Student: The target is a phage protein from Acinetobacter baumannii: MNLLPLAKLLQTKQVGITGQTIFVNMIPISAPKGVLLRNDLPGTEIDYELPGYFKTGFVVIVRDTSFDLAEQRMQRVSEVLTLNDTTVGDFHFNYCRPKTRPNAYPMSAGNLIELAAEYSVCGYEIKGE

The starting minibinder is: SHKERRMLRKMREALKKHGVDPKDFEKYFEKFEKAFDKDPQAIMKVFMEFRKDIQKAIAGMPELSEKEKKEKVADLIFELYQALQEYLQ

Predicted complex (target, then binder):
Amino acid sequence: MNLLPLAKLLQTKQVGITGQTIFVNMIPISAPKGVLLRNDLPGTEIDYELPGYFKTGFVVIVRDTSFDLAEQRMQRVSEVLTLNDTTVGDFHFNYCRPKTRPNAYPMSAGNLIELAAEYSVCGYEIKGE
Amino acid sequence: SHKERRMLRKMREALKKHGVDPKDFEKYFEKFEKAFDKDPQAIMKVFMEFRKDIQKAIAGMPELSEKEKKEKVADLIFELYQALQEYLQ
């Protein structure tokens, strides 16, 4: 699915800046902190009867210099990306919500902490014509 | 190629839309052109350098308040990042 509308929502709610501390599908190696929204590896199923419809998962990964900061960042993401019957730009979300609790593991050398949580999402693109 | 030229065109258009002269950033368009045949991380590295200089250029606009500068940076970087994401898809 196109994750850019959710990245924009995070920016609008002041979680970060898209292209600086909020990224989609790939995070720069040099980024010391931020949020990554990543599509599931199997890809999104296409419903040929409802071409604008999506029902899939994605992963949120947060990165920070300490566990407490990473937890705070993930908490802010969950507060913004928990959606019910909500329109964001050209997309209507029936729901968007965490599927799992955050999993934590320390990174090697550099002392960066990453937390990852799976999200479930369902919605559709609003046709303009 | 088509896809590469489209990305650079959209980036130039976004700069102009936000009052930033694309001529001041030609070195970055050249860096993008050199990065297109490399891995996506090379393109991201160029983008992160470009973003920093965009922020500096807007910070130097004396007619804007600090709030207006922050809003313009966020809007422009988002449009530039959108162009990059369309290329990477």

All structures and binding outcomes here are computed, and none has been measured.

What does M44Q+A74L do?

Tutor: In the binder's third helix, Met44 rests against target Phe23, Met26 and Pro28; in the fourth, Ala74's backbone hydrogen-bonds to target Gln11. The pair is expected to reduce affinity. Leu74 adds contact with Ile17, but Gln44 loses Phe23, and binder Met48 loses Phe23 and Pro28. A polar amide may suit this greasy patch poorly, though neither mutation is isolated.

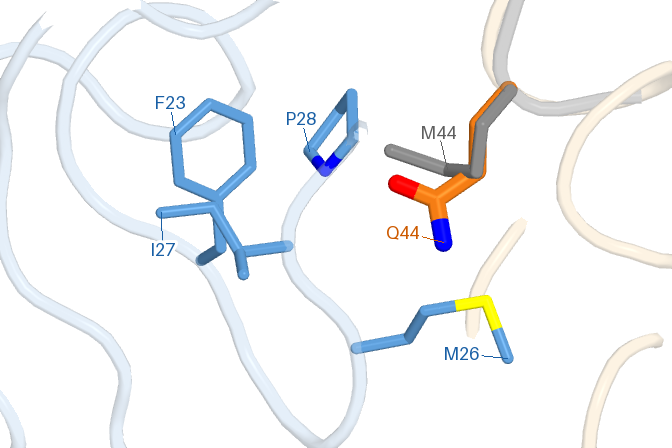
M44Q is shown by target Phe23, Met26 and Pro28, with the old side chain gray, the new orange and target residues blue. Only one of the repeated predictions is pictured each time, with dashes for its possible hydrogen bonds; only those that persist from model to model count as bonds in the text.

Student: And A74Y+F78Q?

Tutor: Besides Ala74, this changes Phe78, which lies against target Leu4, Lys8 and Thr18. Predicted binding is greatly reduced, with no reliable bound arrangement. Losing the ring or crowding position 74 could be responsible.

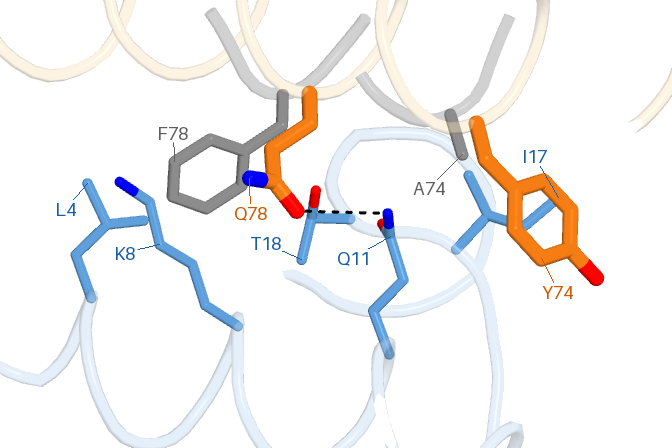
A74Y+F78Q is shown near target Leu4, Lys8, Gln11 and Thr18.

Student: What about Y81N+L88A?

Tutor: Binder Tyr81 touches target Leu4, Thr18, Gly19 and Phe23 and hydrogen-bonds to Val24's backbone, while Leu88 only grazes Met26. The calculation strongly disfavors the pair and cannot place the binder with confidence. Tyr81's broad contacts make it the likelier loss.

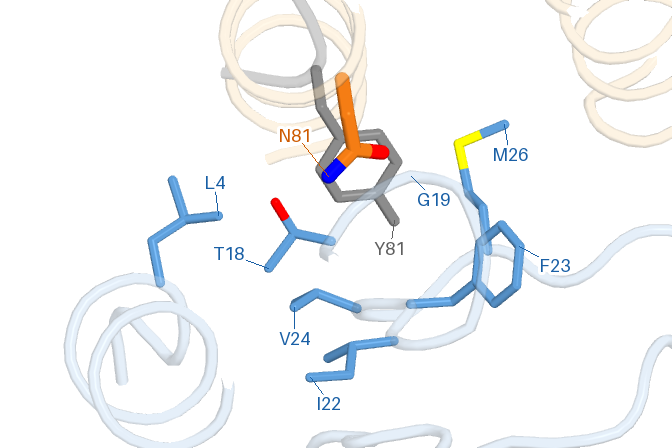
Y81N is shown with target Leu4, Thr18, Phe23 and Val24.

Student: How does Q41L+F47M fare?

Tutor: Binder Gln41 meets target Met26, Pro28 and Ile29 and hydrogen-bonds to the backbone of Ile27 and Ile29; Phe47 covers Gly19. The design scores far below the starting one, and its docking is uncertain. Leucine cannot form those side-chain bonds and methionine lacks a flat face, but their effects are inseparable here.

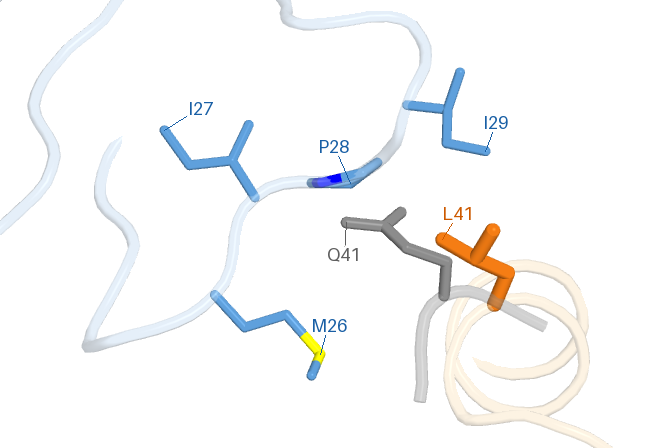
Q41L is shown beside target Met26, Ile27, Pro28 and Ile29.

Student: And Q41F alone?

Tutor: It replaces the same loop-binding glutamine, and predicted binding is essentially unchanged. Phe41 leans on target Met26 and Ile29, while binder Gln85 gains a hydrogen bond to Val24's backbone. These may offset the lost bonds, so glutamine seems replaceable. The starting design remains the template.

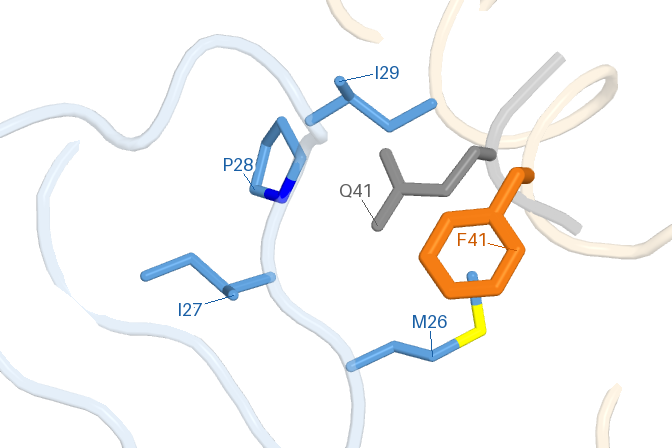
Q41F is shown against target Met26 and Ile29.

Student: What does M44L do?

Tutor: It changes the methionine on target Phe23, Met26 and Pro28, and is expected to enhance affinity. Leu44 contacts Met26, Ile27 and Pro28, and Gln85's bond to Val24 appears here too. Leucine probably fits the loop with less flexibility to lose. This becomes the template.

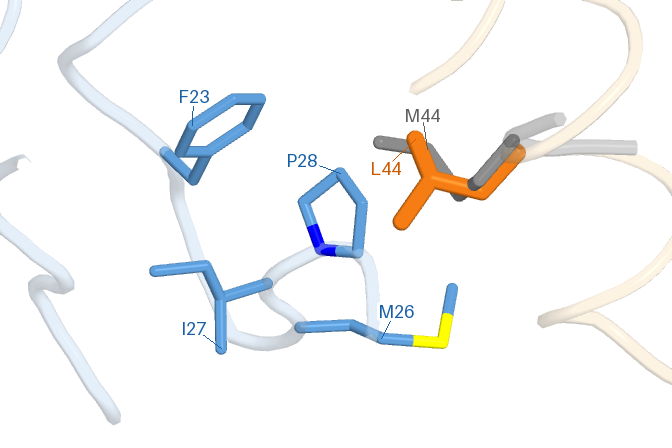
M44L is shown among target Phe23, Met26, Ile27 and Pro28.

Student: And L44V?

Tutor: This shortens the leucine on target Met26, Ile27 and Pro28. Predicted binding is reduced. Val44 misses Ile27, and a new salt bridge from binder Asp75 to target Lys8 does not compensate. Valine may be too short, and it is less suited to helices.

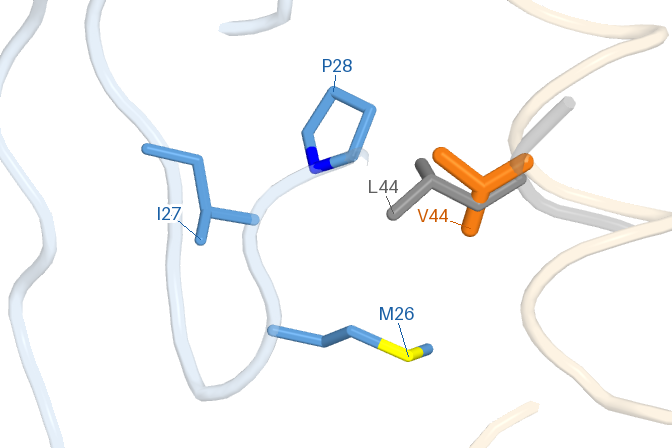
L44V is shown facing target Met26, Ile27 and Pro28.

Student: What about R51K+I77Q?

Tutor: Binder Arg51 touches target Gln20, and Ile77 touches Gly19. The pair is strongly disfavored by the calculation. Lys51 reaches Gly19, Gln20 and Thr18's backbone, but Gln77 only brushes Ile17 and Gln20, and binder Gln41 loses Met26. Glutamine may fit poorly against this loop, though both mutations could contribute.

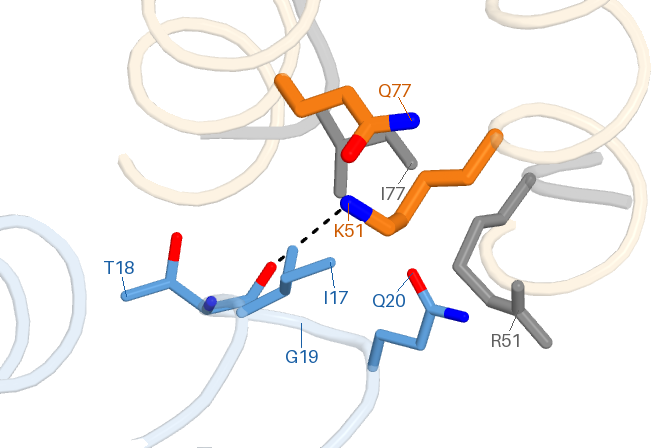
R51K+I77Q is shown along target Ile17, Thr18, Gly19 and Gln20.

Student: How about P40T?

Tutor: Binder Pro40, in the third helix, sits against target Met26. The design scores below the template. Thr40 keeps that contact, but binder Gln41 and Leu44 lose theirs with Met26. Proline's rigidity may position its neighbors.

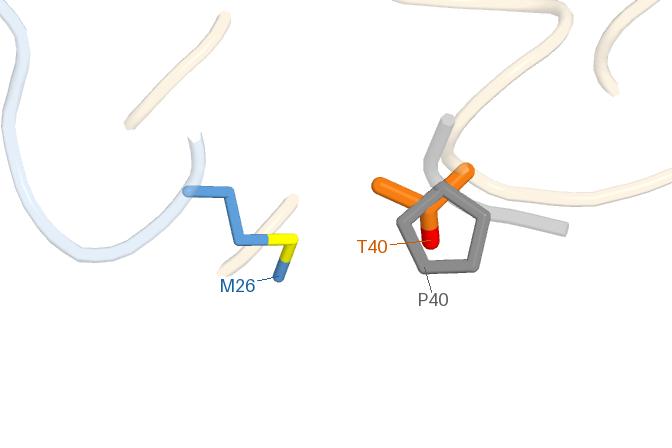
P40T is shown next to target Met26.

Student: And F47Y+R51K?

Tutor: The old residues touch target Gly19 and Gln20, respectively. Predicted binding stays about level. Tyr47 and Lys51 preserve those contacts, Tyr47 bonds to Gly19's backbone, and binder Gln55 bonds to Gln20. Exposed hydrogen bonds often merely replace bonds to water. Lysine's tolerance here points tentatively to I77Q in the earlier pair.

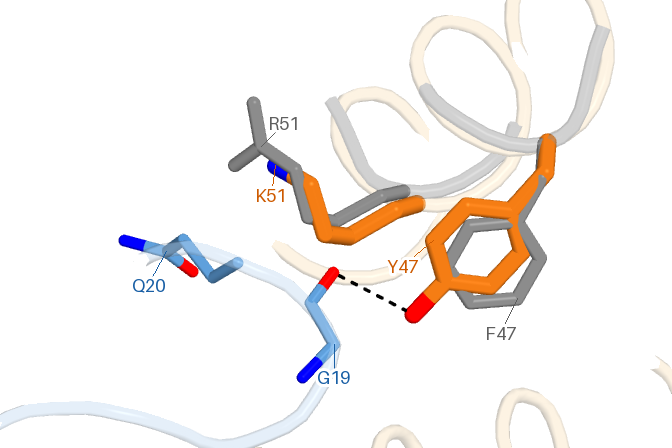
F47Y+R51K is shown with target Gly19 and Gln20.

Student: What does Q85M do?

Tutor: Gln85, in the binder's fourth helix, contacts target Leu4 and Val24 and hydrogen-bonds to Val24's backbone. The mutation is expected to reduce affinity. Met85 only skims Val24, so losing both the bond and the Leu4 contact probably matters.

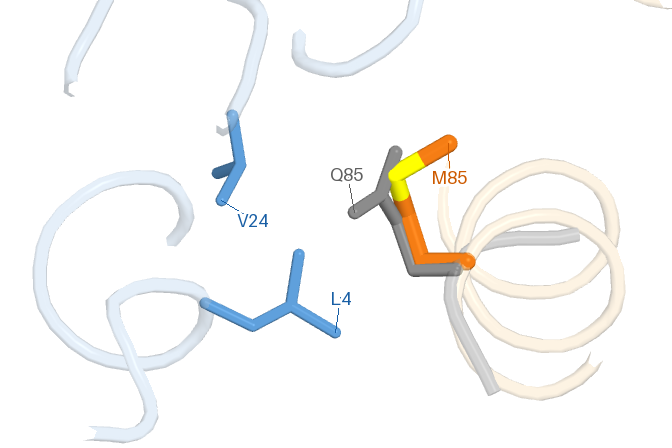
Q85M is shown near target Leu4 and Val24.

Student: And P40I+F78T?

Tutor: Pro40 meets target Met26, and Phe78 now meets Lys8 and Thr18. Predicted binding falls sharply, leaving no dependable model of the complex. Both designs that remove Phe78 behave this way, suggesting its ring matters, although each carries another mutation.

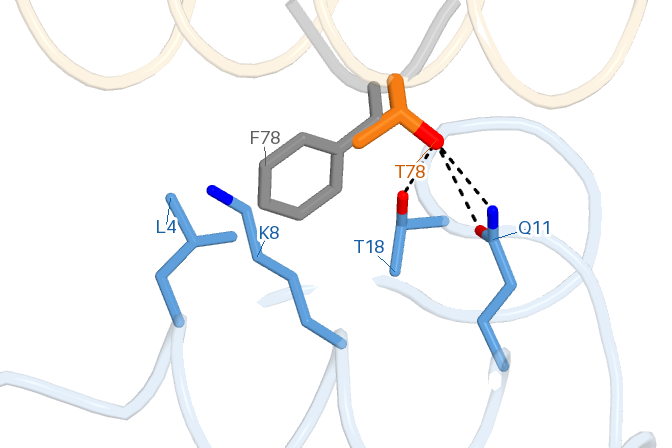
F78T is shown with target Leu4, Lys8, Gln11 and Thr18.

Student: What about A74E+I77S?

Tutor: In the template, Ala74 only grazes target Gln11 and Ile17, while Ile77 rests on Gly19. Predicted binding is greatly improved. Glu74 lies against Gln11, bonds to it through the backbone, and hydrogen-bonds to Gln14. Binder Lys70 also bonds to Gln14 and Arg51 to Gln20, though Gln85's bond to Val24 disappears. Ser77 makes only light contact. Glutamate plausibly suits these polar amides while serine makes room, but neither earns the credit alone. The pair joins the template.

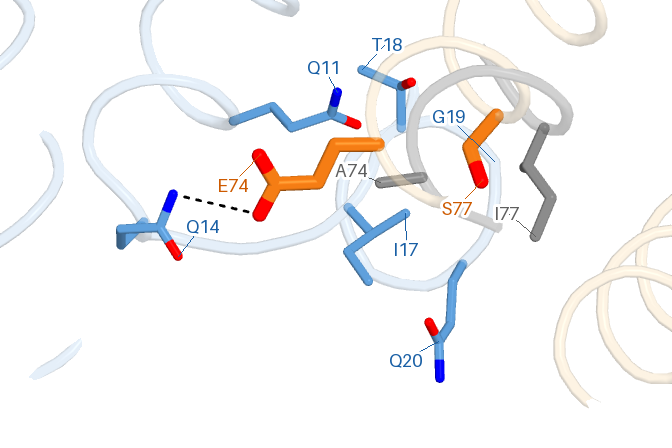
A74E+I77S is shown near target Gln11, Gln14, Ile17 and Gly19.

Student: How does L44D fare?

Tutor: It alters the leucine on target Met26, Ile27 and Pro28, and scores far below the template. Asp44 retains only Pro28, and binder Met48 loses Phe23. Shielding a charge from water against this nonpolar patch is probably costly.

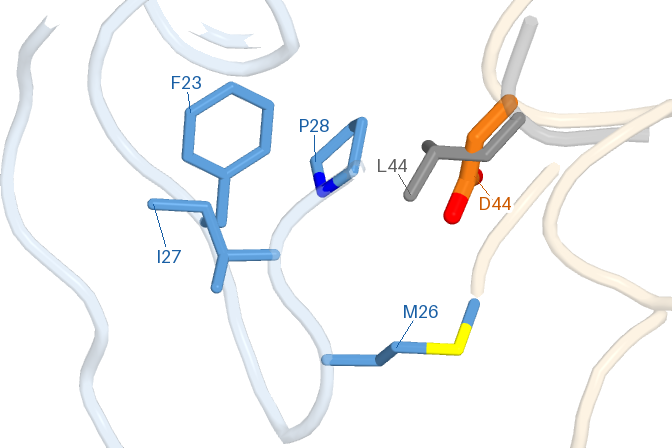
L44D is shown by target Phe23, Met26, Ile27 and Pro28.

Student: And R51G?

Tutor: Arg51 now touches target Ile17 and Gln20 and hydrogen-bonds to Gln20. Its removal is favored by the calculation. Gly51 hardly reaches Gln20, but binder Met48 gains a backbone hydrogen bond to that residue and contact with Ala31. Shedding the long side chain may let the helix settle closer. The template takes on this mutation.

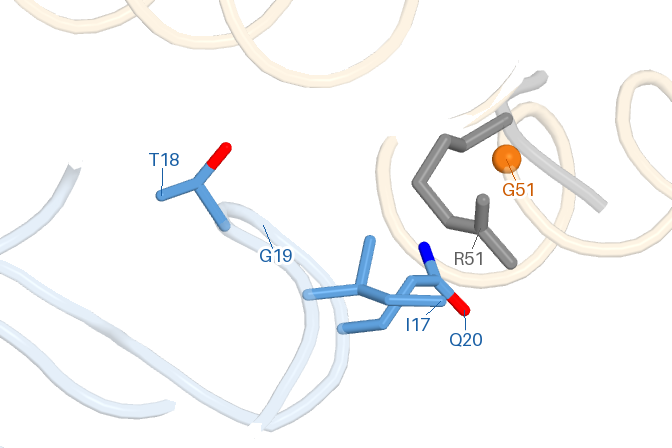
R51G is shown beside target Ile17 and Gln20.

Student: What about L44F?

Tutor: Leu44 currently contacts target Met26 and Pro28. Predicted binding is reduced. Phe44 keeps both, but binder Met48, though touching Gln20, loses its bond there and its Ala31 contact. The bulkier ring may push the helix away.

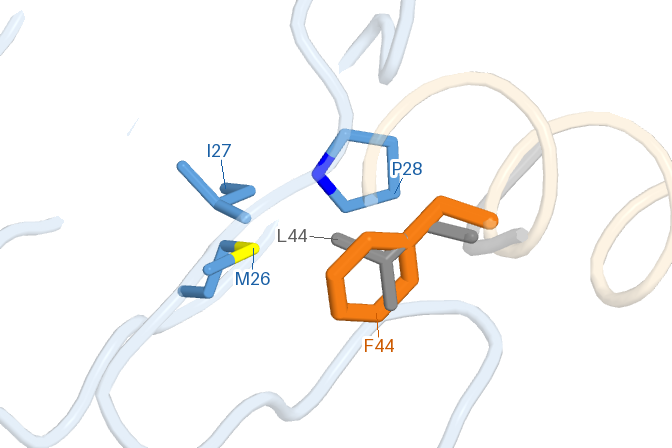
L44F is shown against target Met26, Ile27 and Pro28.

Student: And Y81L?

Tutor: Tyr81 spans target Leu4, Thr18, Gly19, Phe23 and Val24, bonding to Val24's backbone. The mutation is expected to reduce affinity greatly. Leu81 loses Phe23 and Val24, and binder Lys70 loses its bond to Gln14, despite new contacts from Phe78 and Gln82. Reaching the target's strand apparently takes tyrosine's length and hydroxyl.

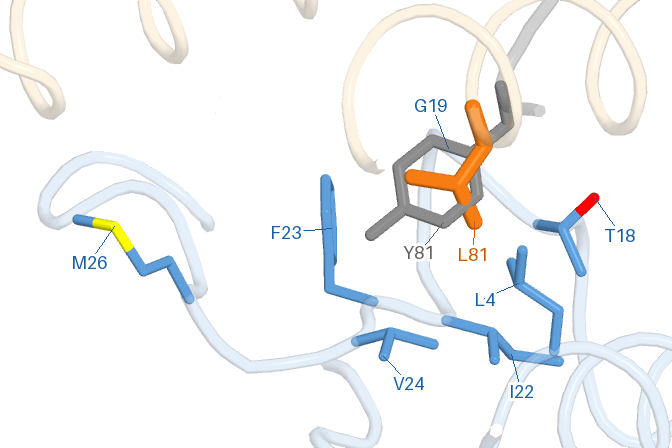
Y81L is shown with target Leu4, Thr18, Phe23 and Val24.

Student: What does G60E do?

Tutor: Binder Gly60, in the third helix, has no consistent contact with the target. Predicted binding is about the same. Glu60 also stays clear of the target, which likely explains this, and the template keeps glycine.

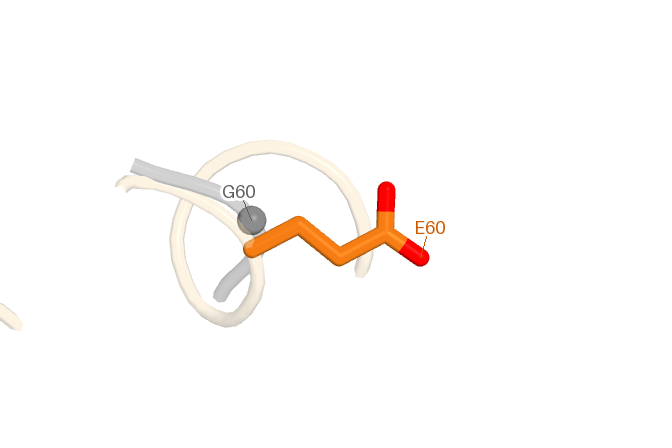
G60E is shown with no target residue near enough to draw.

Student: And L44H+Y81L?

Tutor: Leu44 rests on target Met26 and Pro28, and Tyr81 stretches from Leu4 to Val24. The design scores far below the template. His44 keeps leucine's partners, but Leu81 again misses Phe23 and Val24, while binder Met48 and Lys70 lose their hydrogen bonds. Y81L alone causes a large predicted drop, so histidine's share is unclear.

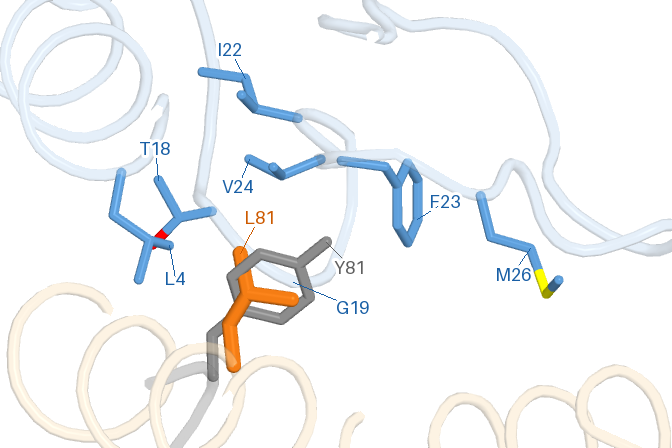
Y81L is shown among target Thr18, Gly19, Phe23 and Val24.

Student: Which design comes out best overall?

Tutor: The one carrying M44L, R51G, A74E and I77S, which scores far above the start and has a confidently predicted interface: SHKERRMLRKMREALKKHGVDPKDFEKYFEKFEKAFDKDPQAILKVFMEFGKDIQKAIAGMPELSEKEKKEKVEDLSFELYQALQEYLQ

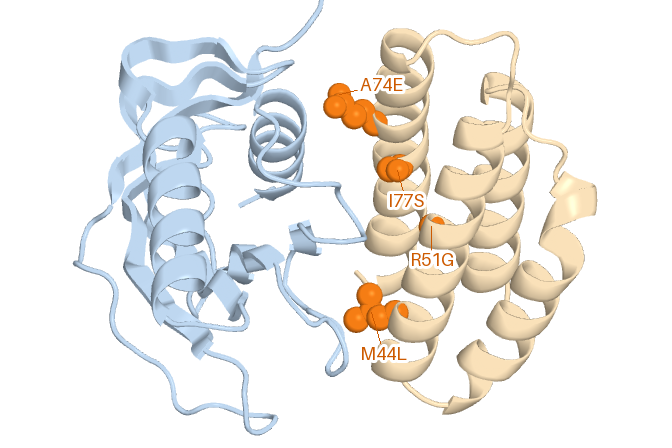
The final complex is shown with the target pale blue, the binder pale orange and side chains differing from the start as orange spheres.

Student: So what does this target want from a binder?

Tutor: The predictions favor a nonpolar center with polar edges. On the binder's third helix, they favor Pro40 and a medium-sized hydrophobic Leu44 against target Met26 and, for leucine, Pro28, with Met48 on Phe23, Pro28 and Ala31. Position 41 accepts glutamine or phenylalanine, an aromatic ring at 47 covers Gly19, and glycine outscores arginine at 51.

On the fourth helix, they favor Tyr81 reaching target Phe23 and Val24's backbone, Gln85 by Leu4, and probably Phe78 over Lys8 and Thr18. Glu74 paired with a small Ser77 suits the polar edge at Gln11 and Gln14, supported by Lys70.

The calculations advise against aspartate, valine or phenylalanine at 44, threonine at 40, methionine at 85 and shortening Tyr81, and more tentatively against replacing Phe78 or putting glutamine at 77.